# Refining a minibinder against the Getseptimavirus capsid decoration protein

Target sequence: MAIATTVYEDAHLIDLADYLASKGNRIALFYGDTRVGTVYADTTWGTSAAVTEGGVRLGRKPGSTVTINVGASVVPNGTVIDRYGVYNGTTLLRKVGLNIAAVVNDGSIAFSVDVTPVIKVGPKA

Starting binder sequence: DEEVRFRIKDIEYLVKKKKDGSFRVYVWDNGKGYLYFAKNDKSLVRLAKRMGFYKEVKKFIKSLQ

Backbone model:
């Protein structure tokens, strides 16, 4: 590598993760850029830490697992719920990919999706 | 919750029965995870036939009786 990479110190990474957590804790579901109805659940943000993932030092702050209940016929058959969104009230802050996408194979029935949200923040090249 | 895990041709499956009688089916294929839903035993059987793990689900449902 011909040039040095950006490195944030651990305390700075922890402060960044804490800041993002302070802005909102409401978790909603998405398929692509479309929100699933108006359902949500509020997570409780846990303890932040600096961690190494894929060779990059990141701030990481997990949230408590939440269960989001989706009523019958809220989304059509074949919908693939592949993201969650984090809100401050009605303001969308970010969309994050789900590790496991929920496939709505029968949209005529109600179902629930468990989400364990996580904040990851660090330098970008 | 009662559950069963199995693997068919490098695809990993986890089938969980929930307390309300519904099921969650987790599938991992090439590092990609998917979650499917079945509201009852009949729906689970239909899903398993379509996706190719009917024998495993039939055995699982029988073990819960």
């Amino acid at each position: 590598m011909a040039i040095a990479t950006t490195v944030y110190e651990d305390a700075h990474l922890i402060d960044l993760a804490d800041y993002l957590a302070s802005k909102g804790n409401r978790i909603a579901l998405f398929y692509g850029d479309t929100r699933v109805g108006t359902v949500y659940a509020d997570t409780t943000w846990g303890t932040s830490a600096a961690v190494t993932e894929g060779g990059v030092r990141l701030g990481r702050k997990p949230g408590s697992t939440v269960t989001i209940n989706v009523g019958a016929s809220v989304v059509p058959n074949g919908t693939v719920i592949d993201r969650y969104g984090v809100y401050n009230g009605t303001t969308l802050l970010r969309k994050v990919g789900l590790n496991i996408a929920a496939v709505v194979n029968d949209g005529s029935i109600a179902f629930s999706v468990d989400v364990t949200p996580v904040i990851k923040v660090g330098p970008k090249a | 919750d009662e559950e069963v895990r199995f693997r068919i041709k490098d695809i990993e499956y986890l089938v969980k029965k929930k307390k309300d009688g519904s099921f969650r089916v987790y599938v991992w294929d090439n590092g990609k995870g998917y979650l499917y839903f079945a509201k009852n035993d009949k729906s689970l059987v239909r899903l398993a036939k379509r996706m190719g793990f009917y024998k495993e689900v039939k055995k699982f449902i029988k073990s819960l009786q």

All structures and binding outcomes here are computed, and none has been checked by experiment.

## Round 1: Y36Q + F37Q

On the binder's fourth strand, Tyr36 rests against target Val103 and Asn105, while Phe37 meets target Ala102 and Phe111. What happens when both become glutamine?

Prediction: The variant is predicted to bind far worse, with no reliable placement on the target. Polar amides probably cannot reproduce the rings' packing.

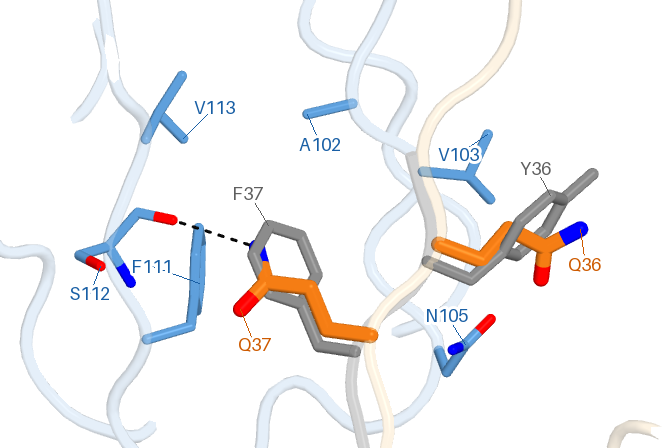
Y36Q + F37Q near target Ala102, Val103, Asn105 and Phe111, with old side chains gray, new ones orange and target residues blue. These views use one predicted model apiece and draw its polar contacts as dashes; a bond that most other predictions lack is treated as absent in the text.

## Round 2: L35P

Binder Leu35 touches target Ala102 and forms backbone hydrogen bonds with Ala101 and Val103. How does proline fare here?

Prediction: The modelled interface deteriorates sharply, leaving no dependable bound arrangement. Proline lacks a backbone NH and likely disrupts the pairing of binder and target strands.

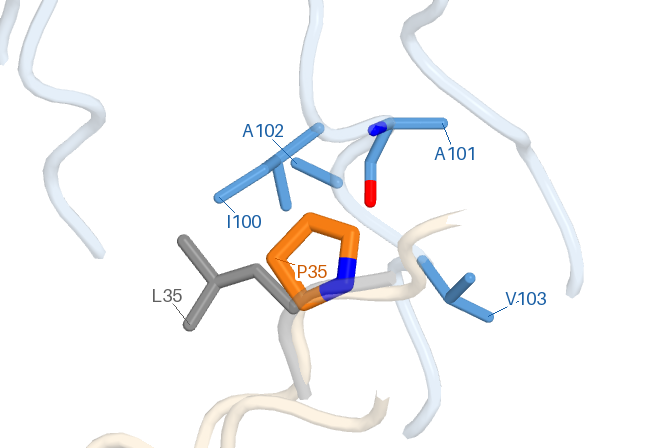
L35P, overlaid on the baseline's pose, beside target Ile100 to Val103.

## Round 3: Y36S

Binder Tyr36 lies against target Val103 and Asn105. What does serine do in its place?

Prediction: Predicted binding is greatly reduced, and the binder's position becomes uncertain. Serine retains a hydroxyl, so the missing ring is the likely cause.

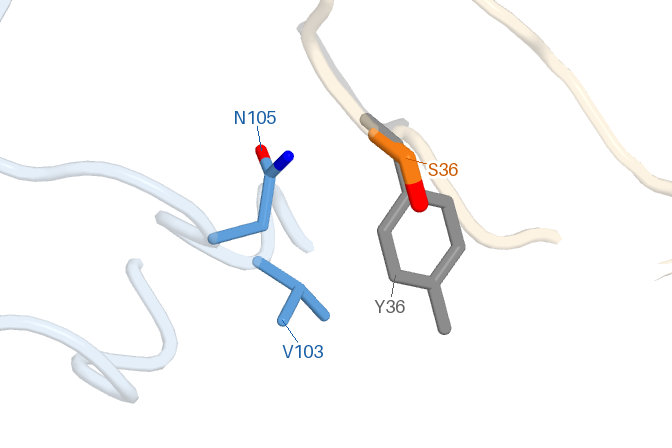
Y36S beside target Val103 and Asn105.

## Round 4: G33F + L35V + F37R

Binder Gly33 and Leu35 pair with the target backbone, and Phe37 contacts target Ala102 and Phe111. What follows from phenylalanine, valine and arginine, respectively?

Prediction: The variant comes out far behind in the prediction, without a convincing docked structure. A charge on the nonpolar patch may be responsible, though no replacement is isolated.

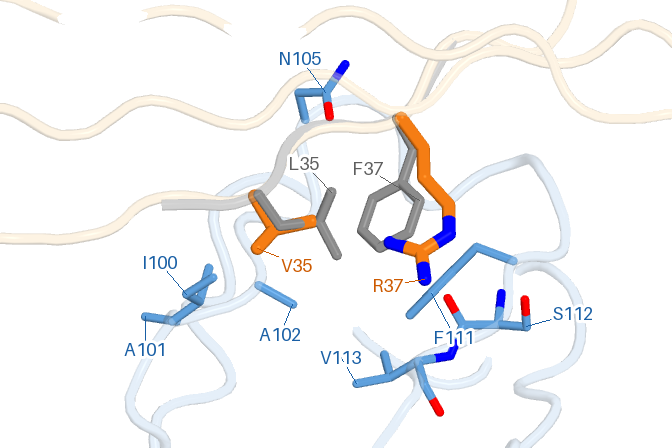
L35V + F37R, overlaid on the baseline's pose, near target Ile100, Ala102 and Phe111.

## Round 5: Y34E

Binder Tyr34 leans on target Val103. How does glutamate compare?

Prediction: The replacement is predicted to be harmful. Glu34 still reaches Val103, but a carboxylate is presumably a poorer partner for that hydrophobic side chain.

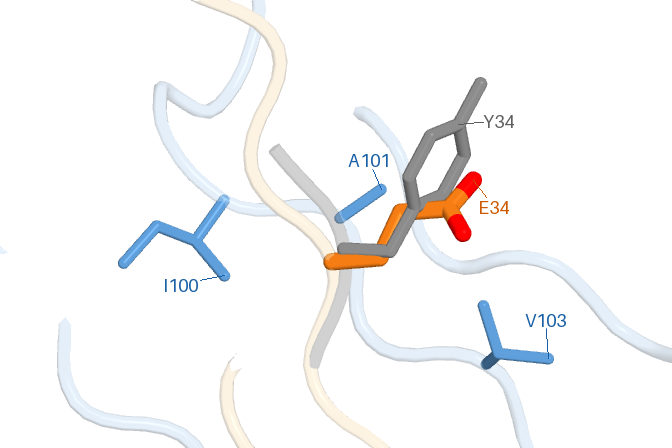
Y34E near target Ile100, Ala101 and Val103.

## Round 6: Y34L + L35V + K39M

Binder Tyr34, Leu35 and the loop residue Lys39 touch target Val103, Ala102 and Ile109, respectively. What if they become leucine, valine and methionine?

Prediction: Predicted binding is essentially unchanged, so the starting design remains the baseline. Those contacts persist, while Leu34 adds target Ala101 and Val35 adds Ile100. Extra contacts need not bring a gain.

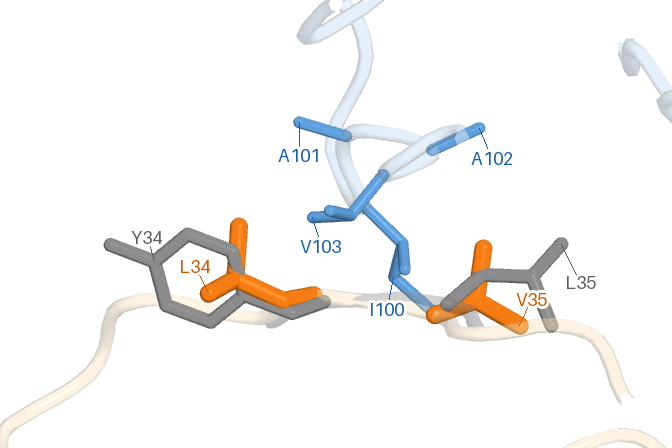
Y34L + L35V beside target Ile100 to Val103.

## Round 7: Y36W

What happens when tryptophan replaces binder Tyr36 against target Val103 and Asn105?

Prediction: The variant is predicted to bind worse. Trp36 keeps both partners, so the contacts do not explain the loss; the larger ring may fit less comfortably.

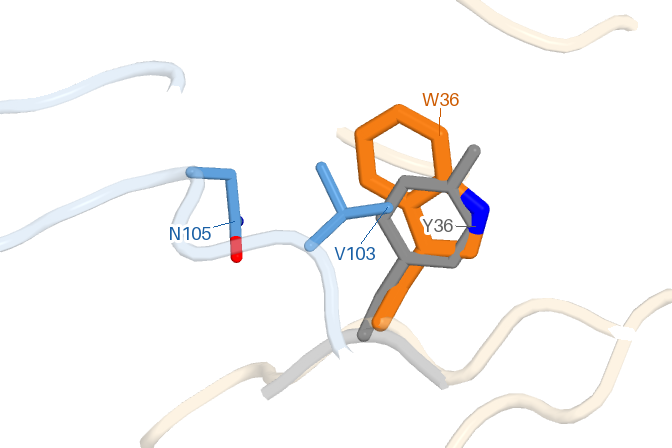
Y36W beside target Val103 and Asn105.

## Round 8: Y34W + K39Q

Binder Tyr34 meets target Val103, and Lys39 lies along target Ile109. How do tryptophan and glutamine compare?

Prediction: The pair is predicted to be very harmful, and no trustworthy complex emerges. Tryptophan may be too bulky, or glutamine may lack lysine's nonpolar reach.

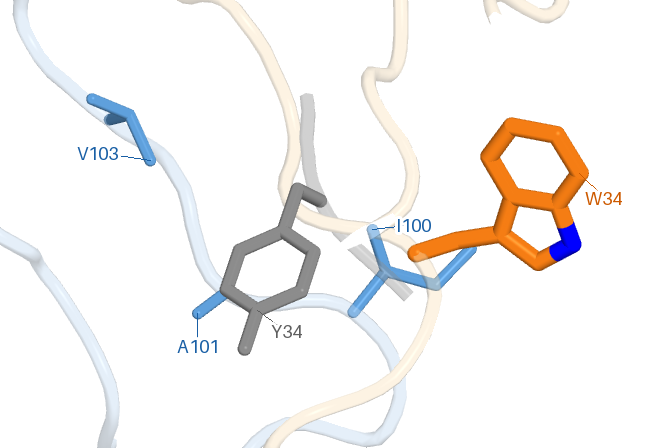
Y34W near target Ile100, Ala101 and Val103.

## Round 9: R24N

Arg24, on the binder's third strand, hydrogen-bonds to target Ser112. What does the shorter, neutral asparagine do?

Prediction: Predicted binding is improved, and R24N enters the baseline. Asn24 only grazes Ser112, but binder Lys18 now hydrogen-bonds to it. Removing arginine may give that lysine access.

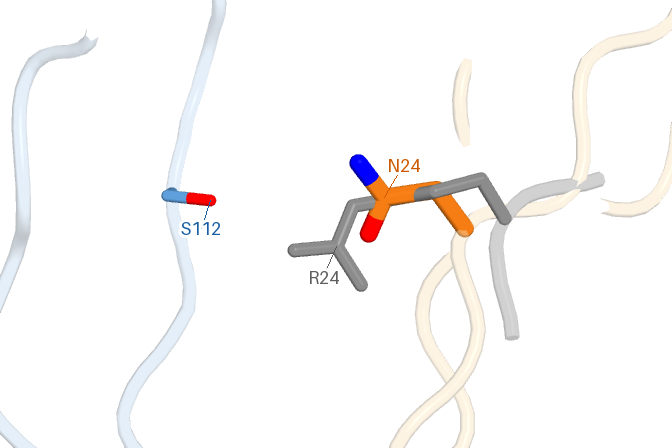
R24N beside target Ser112.

## Round 10: Y26W + L35V + Y36F

Binder Tyr26 covers target Ile100, Leu35 touches Ala102, and Tyr36 meets Val103 and Asn105. What comes of tryptophan, valine and phenylalanine at these binder positions?

Prediction: The combination is predicted to be harmless but is not kept. Those contacts survive, suggesting that position 36 can do without its hydroxyl. Binder Val35 and Tyr34 gain target Ile100 and Ala101, respectively, while binder Lys18 loses its bond to Ser112.

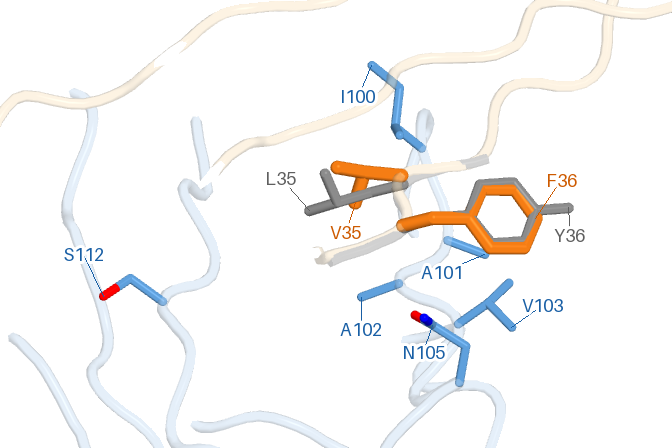
L35V + Y36F near target Ile100, Ala102, Val103 and Asn105.

## Round 11: N24K + Y34L

Binder Asn24 scarcely reaches target Ser112, and Tyr34 sits against target Val103. What if they become lysine and leucine?

Prediction: The modelled interface improves, and both replacements join the baseline. Lys24 hydrogen-bonds to the backbone and side chain of Ser112, while Leu34 keeps Val103. The new bonds are a plausible cause, although leucine may contribute.

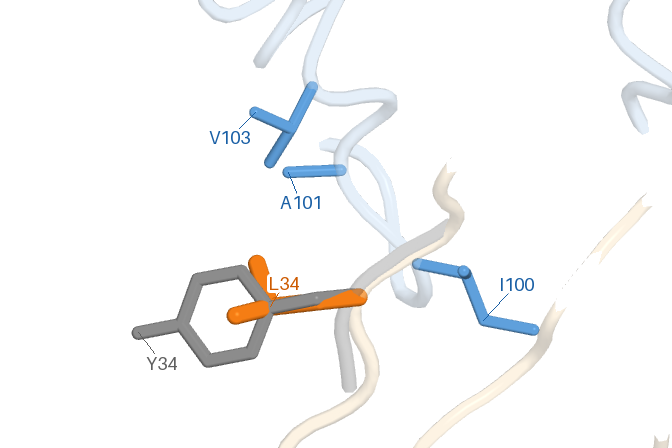
Y34L near target Ile100, Ala101 and Val103.

## Round 12: K24E + G33K + Y36F

Binder Lys24 bonds to target Ser112, Gly33 pairs with Ala101, and Tyr36 contacts Val103 and Asn105. How does the binder fare with glutamate, lysine and phenylalanine there?

Prediction: It is predicted to bind far worse. Glu24 loses the Ser112 bonds, Lys33 takes over target Ile100 from binder Trp28, and Phe36 keeps tyrosine's partners. Since round 10 tolerates Y36F, the other replacements are likelier causes.

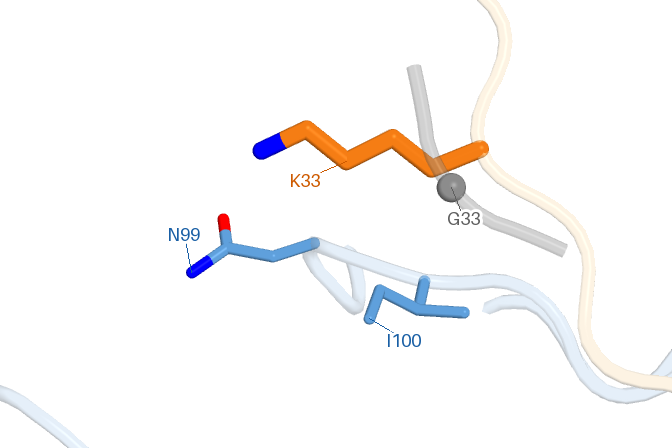
G33K beside target Asn99 and Ile100.

## Round 13: L34Y + F37W

Binder Leu34 touches target Val103, and Phe37 now nestles among target Ala102, Val103 and Phe111. What does restoring Tyr34 alongside Trp37 do?

Prediction: The modelled interface deteriorates greatly. Tyr34 keeps Val103, but Trp37 trades it for target Val113. Binder Lys24 loses its Ser112 bonds and Leu35 its Ala102 contact, suggesting that the larger ring shifts the binder.

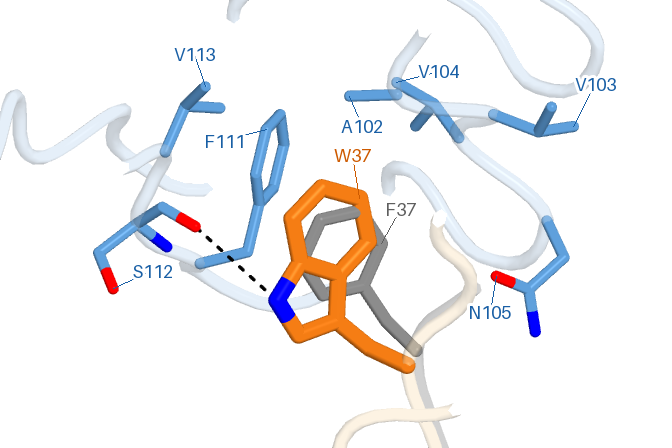
F37W among target Ala102, Val103, Phe111 and Val113.

## Round 14: Y26H + L35E + A38I

Binder Tyr26 contacts target Ile100, Leu35 meets Ala102, and Ala38 just brushes Ile109. What happens with histidine, glutamate and isoleucine in the binder?

Prediction: The variant falls far behind in the prediction, with no settled binding mode. Placing glutamate against a nonpolar surface is probably costly, though the effects cannot be separated.

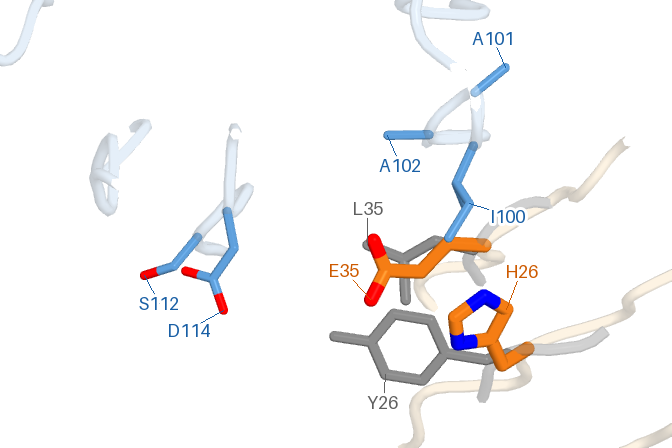
Y26H + L35E near target Ile100, Ala102, Ser112 and Asp114.

## Round 15: K24R + F37M

Binder Lys24 bonds to target Ser112, while Phe37 spans target Ala102, Val103 and Phe111. How do arginine and methionine compare?

Prediction: Predicted binding is sharply reduced. Arg24 bonds to Ser112 but misses its backbone, Met37 retains only Phe111, and binder Tyr36 loses target Asn105. A flexible chain seemingly fills this patch less well than a ring, and arginine may add to the loss.

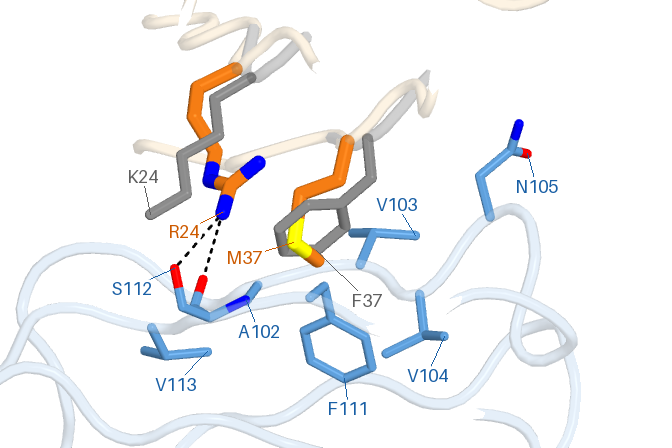
K24R + F37M near target Ala102, Val103, Phe111 and Ser112.

## Round 16: V4I + G33A + L34Y

Binder Val4, on the first strand, has no lasting target contact; Gly33 pairs with target Ala101, and Leu34 touches Val103. What do isoleucine, alanine and tyrosine bring?

Prediction: The variant is predicted to bind worse. Ile4 stays uninvolved, Tyr34 adds Ala101, and Ala33 touches target Ile100 as binder Trp28 loses it. As in round 12, a side chain at 33 may crowd out Trp28.

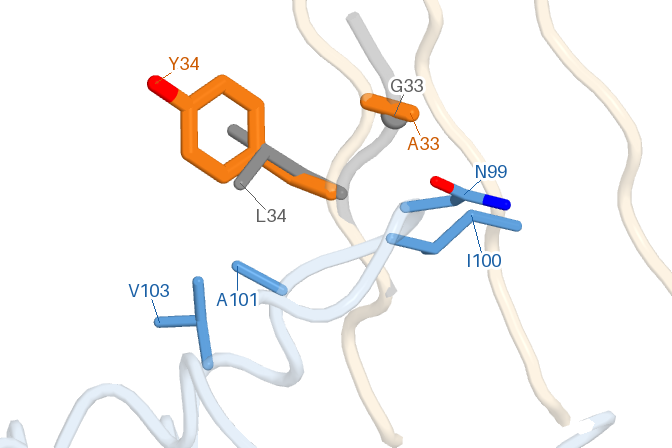
G33A + L34Y near target Asn99, Ile100, Ala101 and Val103.

## Round 17: K18T + L47R

Binder Lys18, on the second strand, now only skims target Ser112, and Leu47, in the first helix, grazes target Asn105. What if they become threonine and arginine?

Prediction: Predicted binding is about unchanged, and the baseline stands. Thr18 makes no stable contact, and Arg47 remains marginal. Binder Tyr36 loses its packing against Asn105 and Phe37 its backbone bond to it, so those interactions may be dispensable.

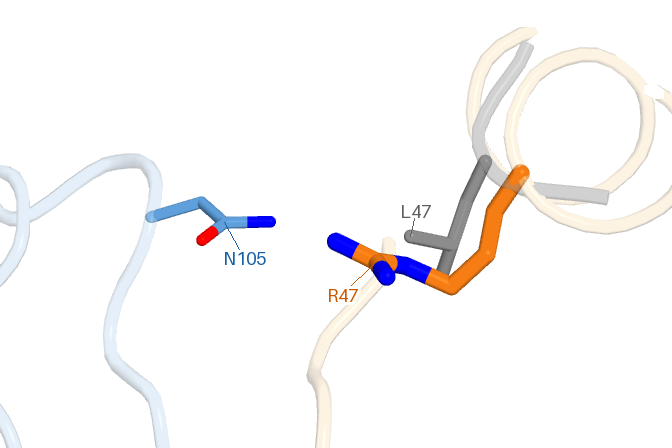
L47R beside target Asn105.

## Round 18: K18E + V57A + I61V

Binder Lys18 lightly touches target Ser112, while Val57 and Ile61, in the binder's second helix, have no persistent target contact. What follows from glutamate, alanine and valine?

Prediction: The variant comes out ahead in the prediction and becomes the baseline. None of the new residues steadily touches the target, so the contacts leave this gain unexplained.

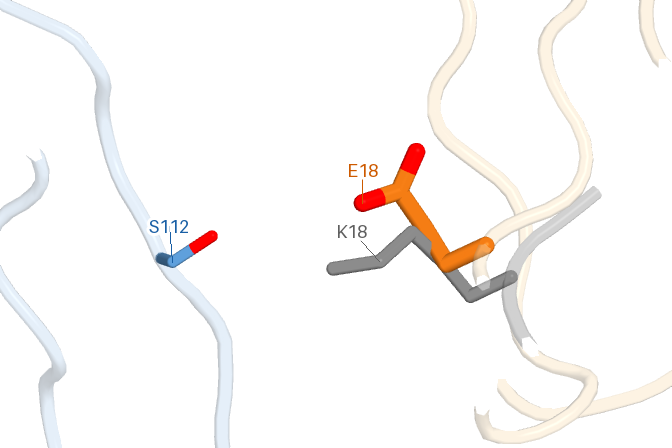
K18E near target Ser112.

## K18E + R24K + Y34L + V57A + I61V together

The round 18 design is the best overall and is predicted to bind far better than the start, with a confidently modelled interface.

Final sequence: DEEVRFRIKDIEYLVKKEKDGSFKVYVWDNGKGLLYFAKNDKSLVRLAKRMGFYKEAKKFVKSLQ

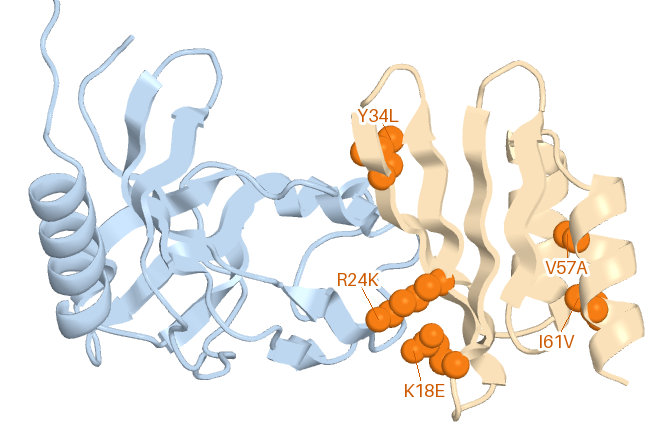
The final complex, with the target pale blue, the binder pale orange and side chains that differ from the start as orange spheres.

## What this target wants from a binder

The predictions favor a binder strand that pairs with target Ala101 and Val103 through the backbone at positions 33 and 35. Glycine appears to suit 33, leaving binder Trp28 to join Tyr26 on target Ile100. Leucine or tyrosine at 34 covers target Val103, and leucine or valine at 35 meets Ala102.

Further along the binder, they favor tyrosine at 36, with phenylalanine apparently tolerated, and phenylalanine at 37 against target Ala102, Val103 and Phe111. Binder Lys24 supplies hydrogen bonds to target Ser112, and a long side chain at 39, lysine or methionine, lies on target Ile109.

Single replacements argue against glutamate at binder position 34, proline at 35, and serine or tryptophan at 36. Less certainly, because they appear only in combinations, the predictions also disfavor any side chain at 33, tryptophan at 34, glutamate at 24 or 35, and each tested alternative to Phe37.